# Fitting a minibinder to a plant RRM domain

One methionine stands out in this site: it sits in a target loop where a helix and the tail of the binder converge. The target is an RRM domain-containing protein from flowering plants (Mesangiospermae), and its partner is an 85-residue minibinder.

Target sequence: MSLLRSAIRSHLSSIPLKPNPALSPSLLRQRFCTDATQPPPPPPQPEHPSVEPFLRNPTTAPVYGRLQGVKNLTLKSDIITLLEGSDLTPDDIKVTYNRLIPTAMLIRFPSRSAYDNAFKMIARKGRFVRLEAADQSQWELVMPYDGKTVLLQGIPRNAIQEDVERFLCGCEYDPNSIRIFVKQDNDNQDPVKAALVRFHTQTGAMNALITKNRRFCLNNQILMRVLQ

Starting binder: QSYIDFEEQDKFLKALREILARYLDGELSFDEALAELLKFSDDELVFAYHMLKIARRFSKKEKKKAKKNMKDINFNMPFYSEDDQ

All structures and binding outcomes here are computed estimates, and none has been measured. Each variant is compared with the parent sequence, the best design up to that point. Residues belong to the binder unless introduced as the target's.

## 1. F6H and D42S

Q: Phe6 in helix 1 rests against target Arg99, Leu100 and Phe181. Asp42 in helix 3 touches target Ser2 and forms a salt bridge with target Arg5. Would F6H with D42S mature affinity?

A: No, predicted affinity erodes. His6 keeps only target Arg99, and Ser42 merely grazes its old partners. Lost hydrophobic contact, the missing charge pair or both could be responsible.

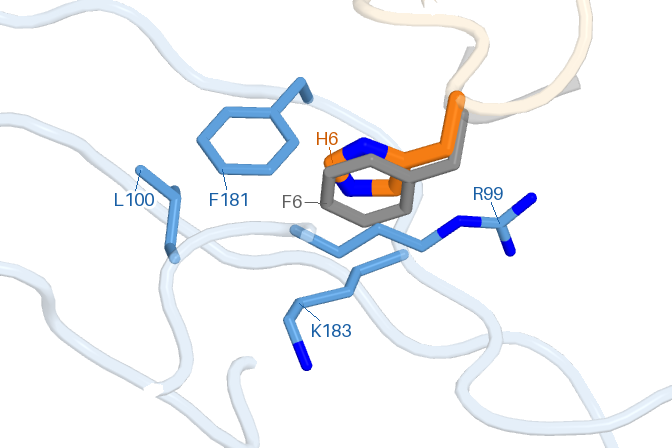
F6H near target Arg99, Leu100 and Phe181, with the old side chain gray, the new one orange and target residues blue. Dashes in these pictures mark polar contacts in a single prediction; a bond that most other predictions lack is treated as absent in the text.

## 2. N76R and P78L

Q: In the tail, Asn76 hydrogen-bonds to the backbone of target Val95, Tyr97 and Met143 and touches target Tyr145. Pro78 lies against target Met143 and Tyr145. Does binding go down after N76R and P78L?

A: Yes, modelled binding goes down. The binder shifts, Arg76 meets target Met143 and Tyr145 without the hydrogen bonds, and Leu78 reaches target Arg179. Arginine is probably too long to reproduce asparagine's geometry, though either substitution may contribute.

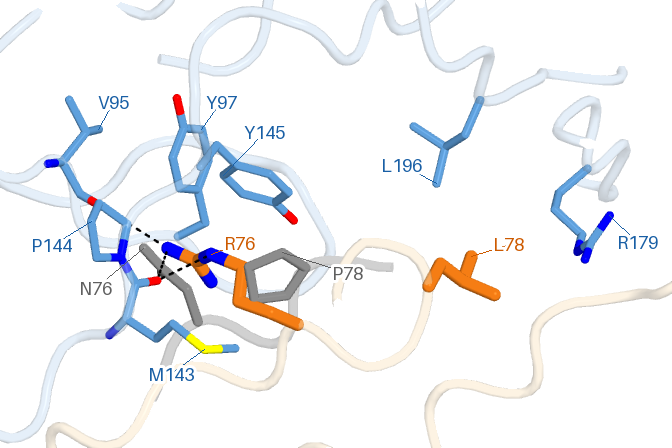
N76R and P78L near target Val95, Tyr97, Met143, Tyr145 and Arg179, with the old binder laid onto the new pose.

## 3. L34M and L38V

Q: In helix 2, Leu34 touches target Ile8, while Leu38 meets target Ile8 and Arg9 and hydrogen-bonds through its backbone to target Arg5. True or false: L34M with L38V boosts affinity?

A: False; predicted affinity stays level. Both positions keep their partners, suggesting that this target helix accepts several hydrophobic shapes.

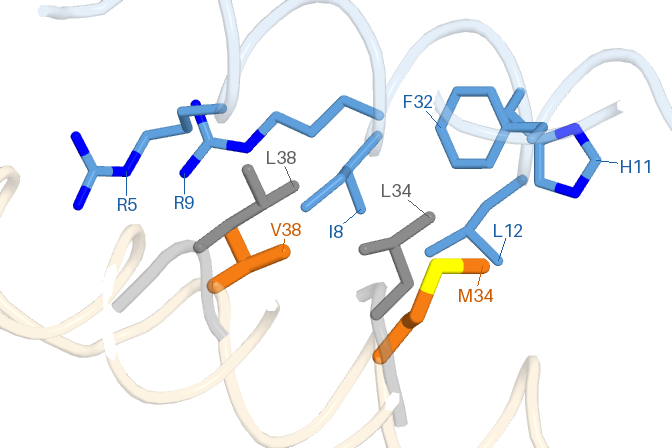
L34M and L38V beside target Arg5, Ile8 and Arg9.

## 4. N69S and E82D

Q: Asn69 in helix 4 hydrogen-bonds to target Asp135, and tail residue Glu82 to target Ser2 and the backbone of target Leu3 and Leu4. Is binding gained or reduced with N69S and E82D?

A: Neither; computed binding is unchanged. Ser69 touches target Gln138, and Asp82 has no lasting partner. The lost hydrogen bonds apparently add little, perhaps because water can replace them.

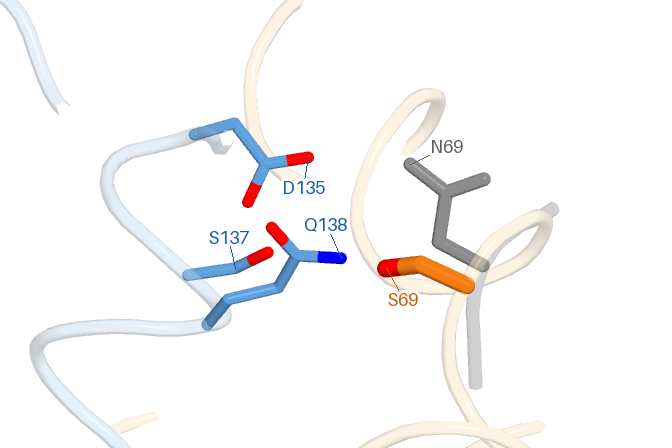
N69S beside target Asp135, Ser137 and Gln138.

## 5. N76W and Q85I

Q: Asn76 bonds to the target's backbone, while the terminal Gln85 makes no consistent contact. Would N76W with Q85I count as affinity maturation?

A: No, predicted affinity erodes severely. The binder's placement is too uncertain to assign contacts. A bulky indole plausibly cannot fit where the small amide sits, although Ile85 may share the blame.

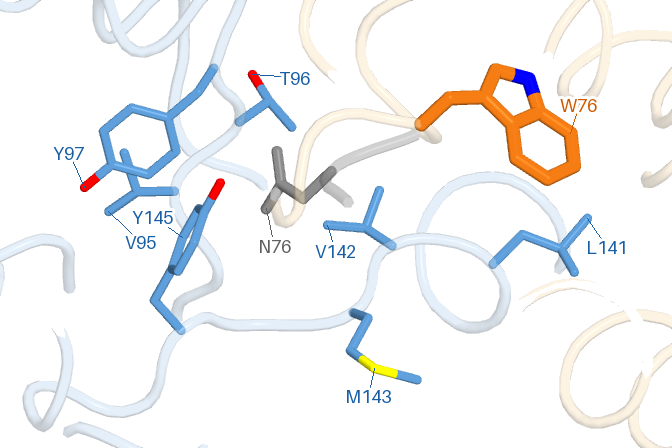
N76W near target Val95, Tyr97, Met143 and Tyr145, with the variant laid onto the earlier pose.

## 6. D31T and F47M

Q: Asp31 in helix 2 hydrogen-bonds to target His11 and touches target Leu12 and Ile15. Phe47 in helix 3 skims target Met143. Do D31T and F47M lower binding?

A: No, modelled binding stays level. Thr31 hardly reaches its partners, while Met47 settles against target Met143. The loss and gain may cancel, or both may be minor.

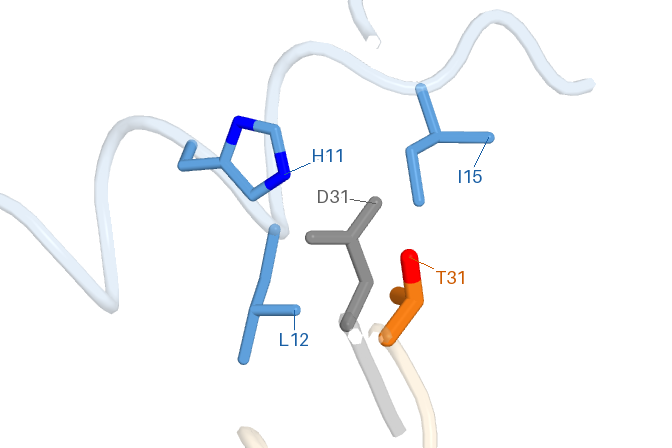
D31T facing target His11, Leu12 and Ile15.

## 7. F79W and Q85M

Q: In the tail, Phe79 leans on target Ser177 and Arg179, and Gln85 has no regular partner. True or false: F79W with Q85M raises affinity?

A: False; expected affinity is about the same. Trp79 retains target Arg179, and Met85 finds target Leu4. The larger ring seems to cover no extra useful surface.

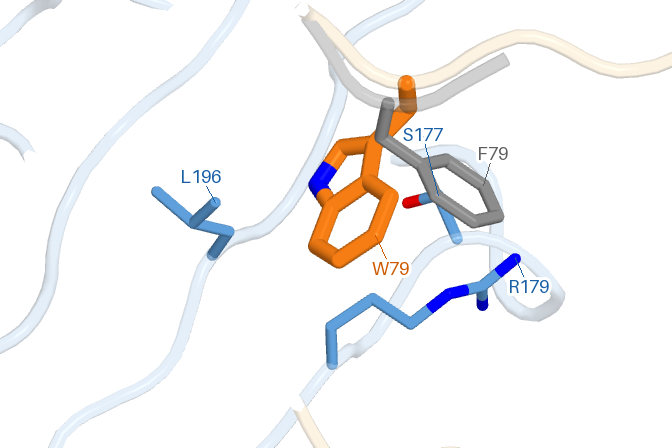
F79W beside target Ser177, Arg179 and Leu196.

## 8. L45V and P78N

Q: Leu45 in helix 3 contacts target Leu4, Arg5 and Ile8, and Pro78 contacts target Met143 and Tyr145. Is binding gained or reduced with L45V and P78N?

A: Gained, in the prediction, and both substitutions enter the parent sequence. Val45 only brushes target Leu4 and Ile8, and Asn78 holds no stable contact, so their own contacts do not explain the gain. Elsewhere, Tyr80 acquires a hydrogen bond to the backbone of target Ser177, and Asp42 reaches target Met1. Less bulk or a more flexible tail may let other residues settle better.

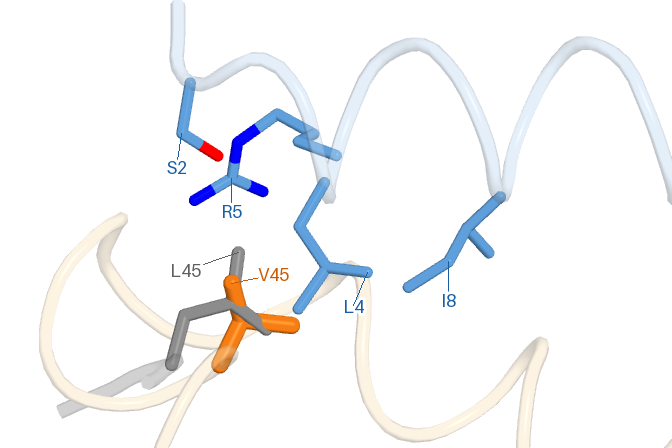
L45V among target Ser2, Leu4, Arg5 and Ile8.

## 9. E7L and M51I

Q: Glu7 in helix 1 now forms a salt bridge with target Arg99, and Met51 in helix 3 lies on target Leu141 and Met143. Would E7L with M51I mature affinity?

A: No, computed affinity erodes. Leu7 scarcely meets target Arg99, while Ile51 keeps both partners. The lost charge pair is a likely cost, though a β-branched residue may also suit helix 3 less well.

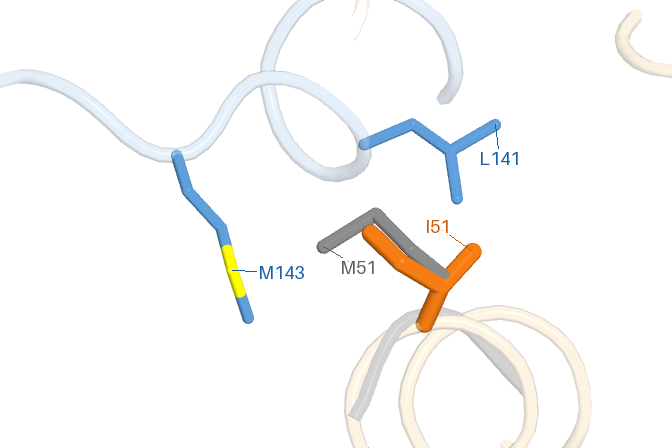
M51I against target Leu141 and Met143.

## 10. L38Q and F79D

Q: Leu38 sits against target Arg5, Ile8 and Arg9, and Phe79 now against target Leu100 and Leu196. Does binding fall after L38Q and F79D?

A: Yes, predicted binding falls. The binder moves, leaving Gln38 grazing target Met1 and Asp79 grazing target Arg179. Polar groups are costly to remove from water, so they probably suit these greasy patches poorly.

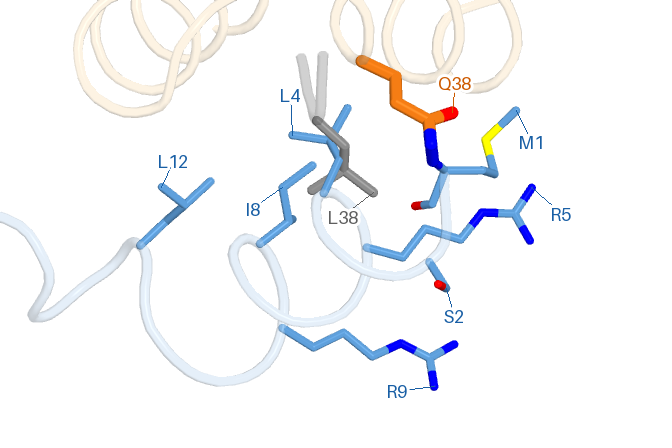
L38Q near target Met1, Arg5, Ile8 and Arg9.

## 11. F6G and E82A

Q: Phe6 covers target Arg99, Leu100 and Phe181, whereas Glu82 has no lasting contact in this parent sequence. True or false: F6G with E82A boosts affinity?

A: False; modelled affinity drops sharply. Gly6 hardly reaches target Arg99, Ala82 remains unengaged, and Glu7 loses its salt bridge. Removing the ring is the likelier cause, and glycine may also loosen helix 1, but neither substitution is tested alone.

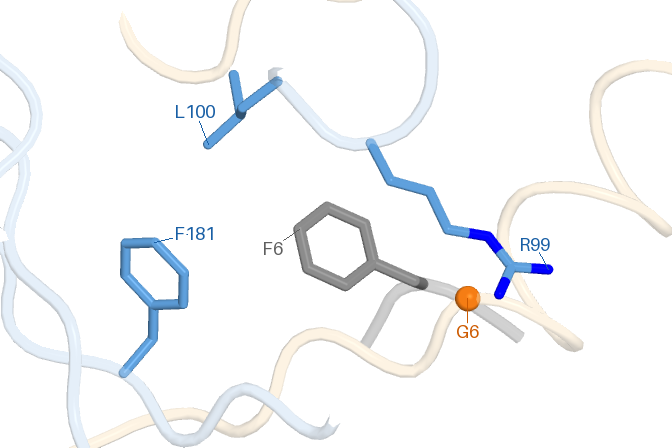
F6G beside target Arg99, Leu100 and Phe181.

## 12. I4L and N76D

Q: Ile4 in the opening loop touches target Phe181, and Asn76 still bonds to the target's backbone. Is binding gained or reduced with I4L and N76D?

A: Greatly reduced, by prediction. Leu4 keeps its partner, but Asp76 retains only its contact with target Tyr145. Aspartate matches asparagine in size, yet its charged side chain cannot donate hydrogen bonds to backbone carbonyls, which probably explains much of the loss.

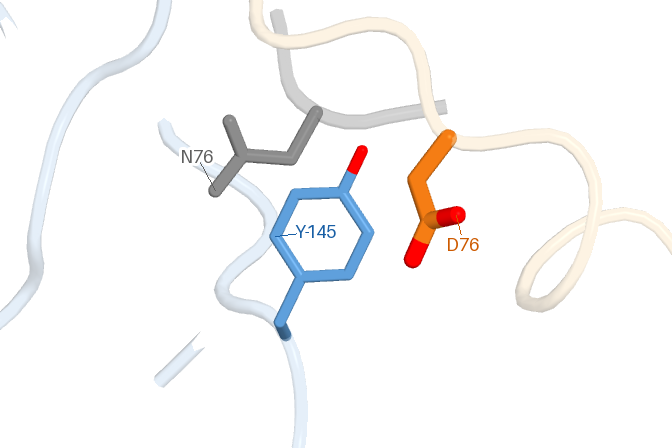
N76D beside target Tyr145, with the old binder laid onto the new pose.

## 13. M51L and Y80F

Q: Met51 rests on target Leu141 and Met143. Tail residue Tyr80 lies across target Thr149, Ser177, Arg179, Leu196 and Arg198, hydrogen-bonding to the backbone there. Would M51L with Y80F mature affinity?

A: Yes, predicted affinity matures, and both substitutions join the parent sequence. Leu51 and Phe80 keep the same neighbours, minus the tyrosine's hydrogen bonds, while Val45 closes on target Leu4 and Phe47 on target Met143. Leucine may seat helix 3 better, or the hydroxyl may have cost more to bury than it returned.

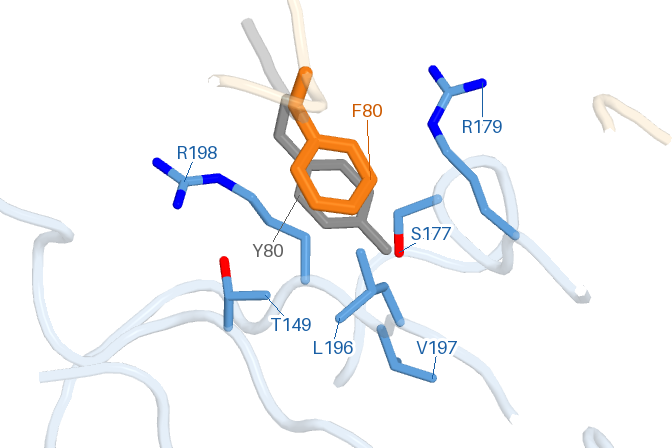
Y80F among target Thr149, Ser177, Arg179, Leu196 and Arg198.

## 14. H50K and A66L

Q: His50 in helix 3 contacts target Met143, and Ala66 in helix 4 just skims target Ser137 and Leu141. Does binding go down with H50K and A66L?

A: Yes, computed binding goes down. Lys50 keeps its partner and Leu66 makes fuller contact, while Asn69 loses its bond to target Asp135. That bond seemed dispensable in variant 4, so the contacts leave this result unexplained.

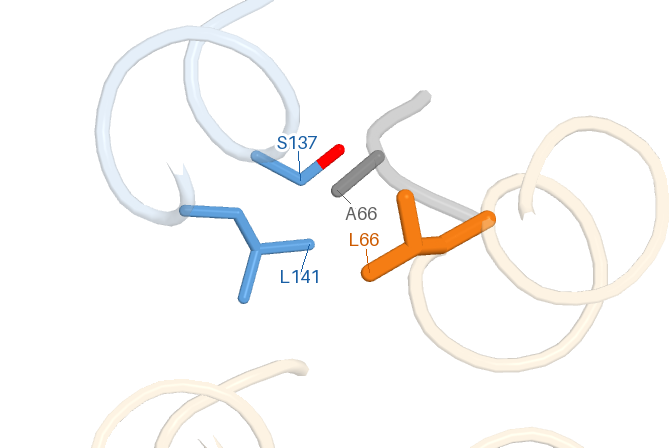
A66L beside target Ser137 and Leu141.

## 15. D72E and S81P

Q: Neither Asp72 in helix 4 nor Ser81 in the tail consistently touches the target. True or false: D72E with S81P improves affinity?

A: False; predicted affinity stays level. Glu72 brushes target Arg66 and Pro81 brushes target Arg179, probably too lightly to matter.

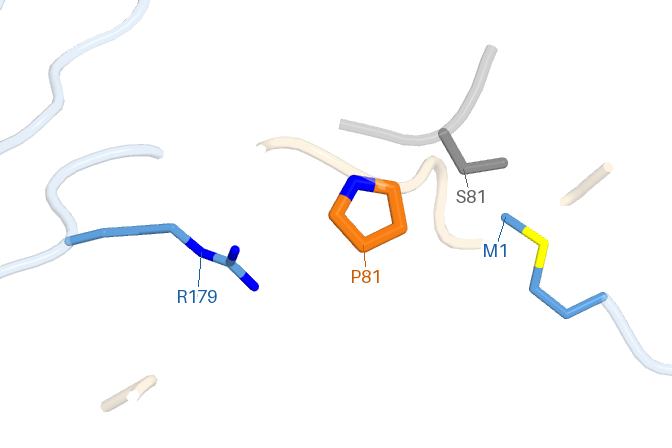
S81P near target Met1 and Arg179.

## 16. N69H and D72E

Q: Asn69 hydrogen-bonds to target Asp135 and touches target Gln138, while Asp72 has no firm partner. Is binding gained or reduced with N69H and D72E?

A: Neither; modelled binding is unchanged. His69 keeps only target Gln138, and Glu72 again grazes target Arg66. The bond to target Asp135 once more appears optional.

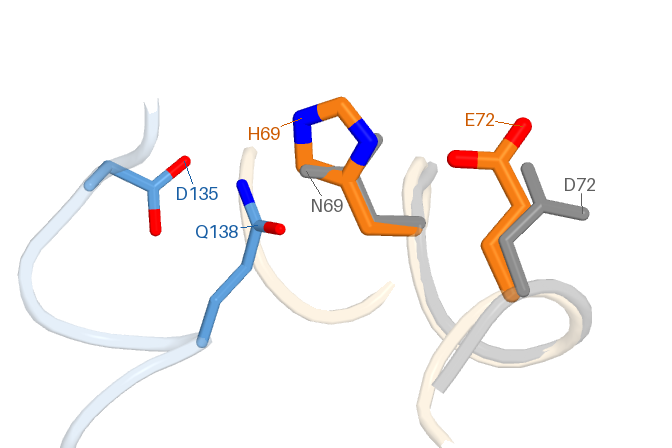
N69H and D72E with target Asp135 and Gln138.

## 17. L37F and K65E

Q: Leu37 in helix 2 makes no sustained target contact, and Lys65 in helix 4 lies against target Asp135. Would L37F with K65E be an affinity-maturing change?

A: No, predicted affinity erodes steeply, and no reliable bound arrangement emerges. Glu65 may be repelled by target Asp135, or Phe37 may disturb the binder's own fold.

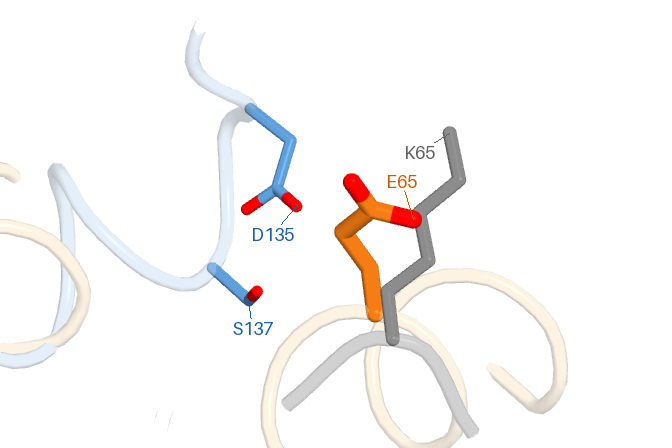
K65E near target Asp135 and Ser137, with the variant laid onto the earlier pose.

## 18. F47H and L51Q

Q: In helix 3, Phe47 and Leu51 both touch target Met143, and Leu51 also meets target Leu141. Does binding decline after F47H and L51Q?

A: Yes, expected binding declines. Both new residues still touch target Met143, and Gln51 hydrogen-bonds to the backbone of target Leu141. That bond apparently cannot repay the cost of placing polar groups on a hydrophobic patch.

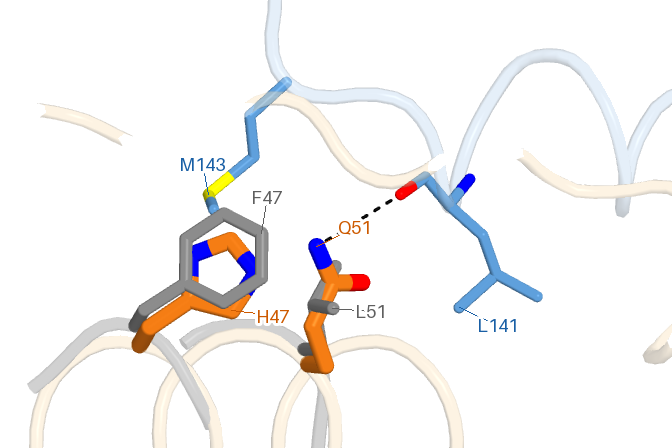
F47H and L51Q against target Leu141 and Met143.

## What this target wants

The best design by predicted binding is variant 13, which carries L45V, M51L, P78N and Y80F.

Final binder: QSYIDFEEQDKFLKALREILARYLDGELSFDEALAELLKFSDDEVVFAYHLLKIARRFSKKEKKKAKKNMKDINFNMNFFSEDDQ

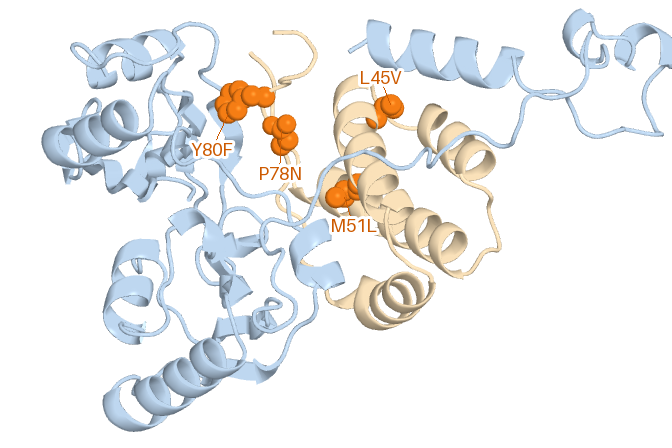
The whole final complex, with the target pale blue, the binder pale orange and side chains that differ from the start as orange spheres.

Because the substitutions come in pairs, lessons about single positions are inferences. The predictions most consistently favor asparagine at position 76, a small neutral amide that bonds to the backbone of target Val95, Tyr97 and Met143, and phenylalanine at position 6, against target Arg99, Leu100 and Phe181.

They also favor hydrophobic side chains at positions 47 and 51 around target Leu141 and Met143, and at 34 and 38 along target Ile8, with a compact valine at 45. In the tail, they favor aromatic rings at 79 and 80 against the target's strands. Acidic residues facing target Arg5 and Arg99, as Asp42 and Asp10 do, look worth keeping, while positions 69, 72, 81 and 82 appear more forgiving.

The predictions argue against replacing Asn76 or Phe6, putting polar groups on the hydrophobic patches and, less certainly, placing an acid beside target Asp135. An added hydrogen bond or a larger side chain does not by itself promise stronger predicted binding.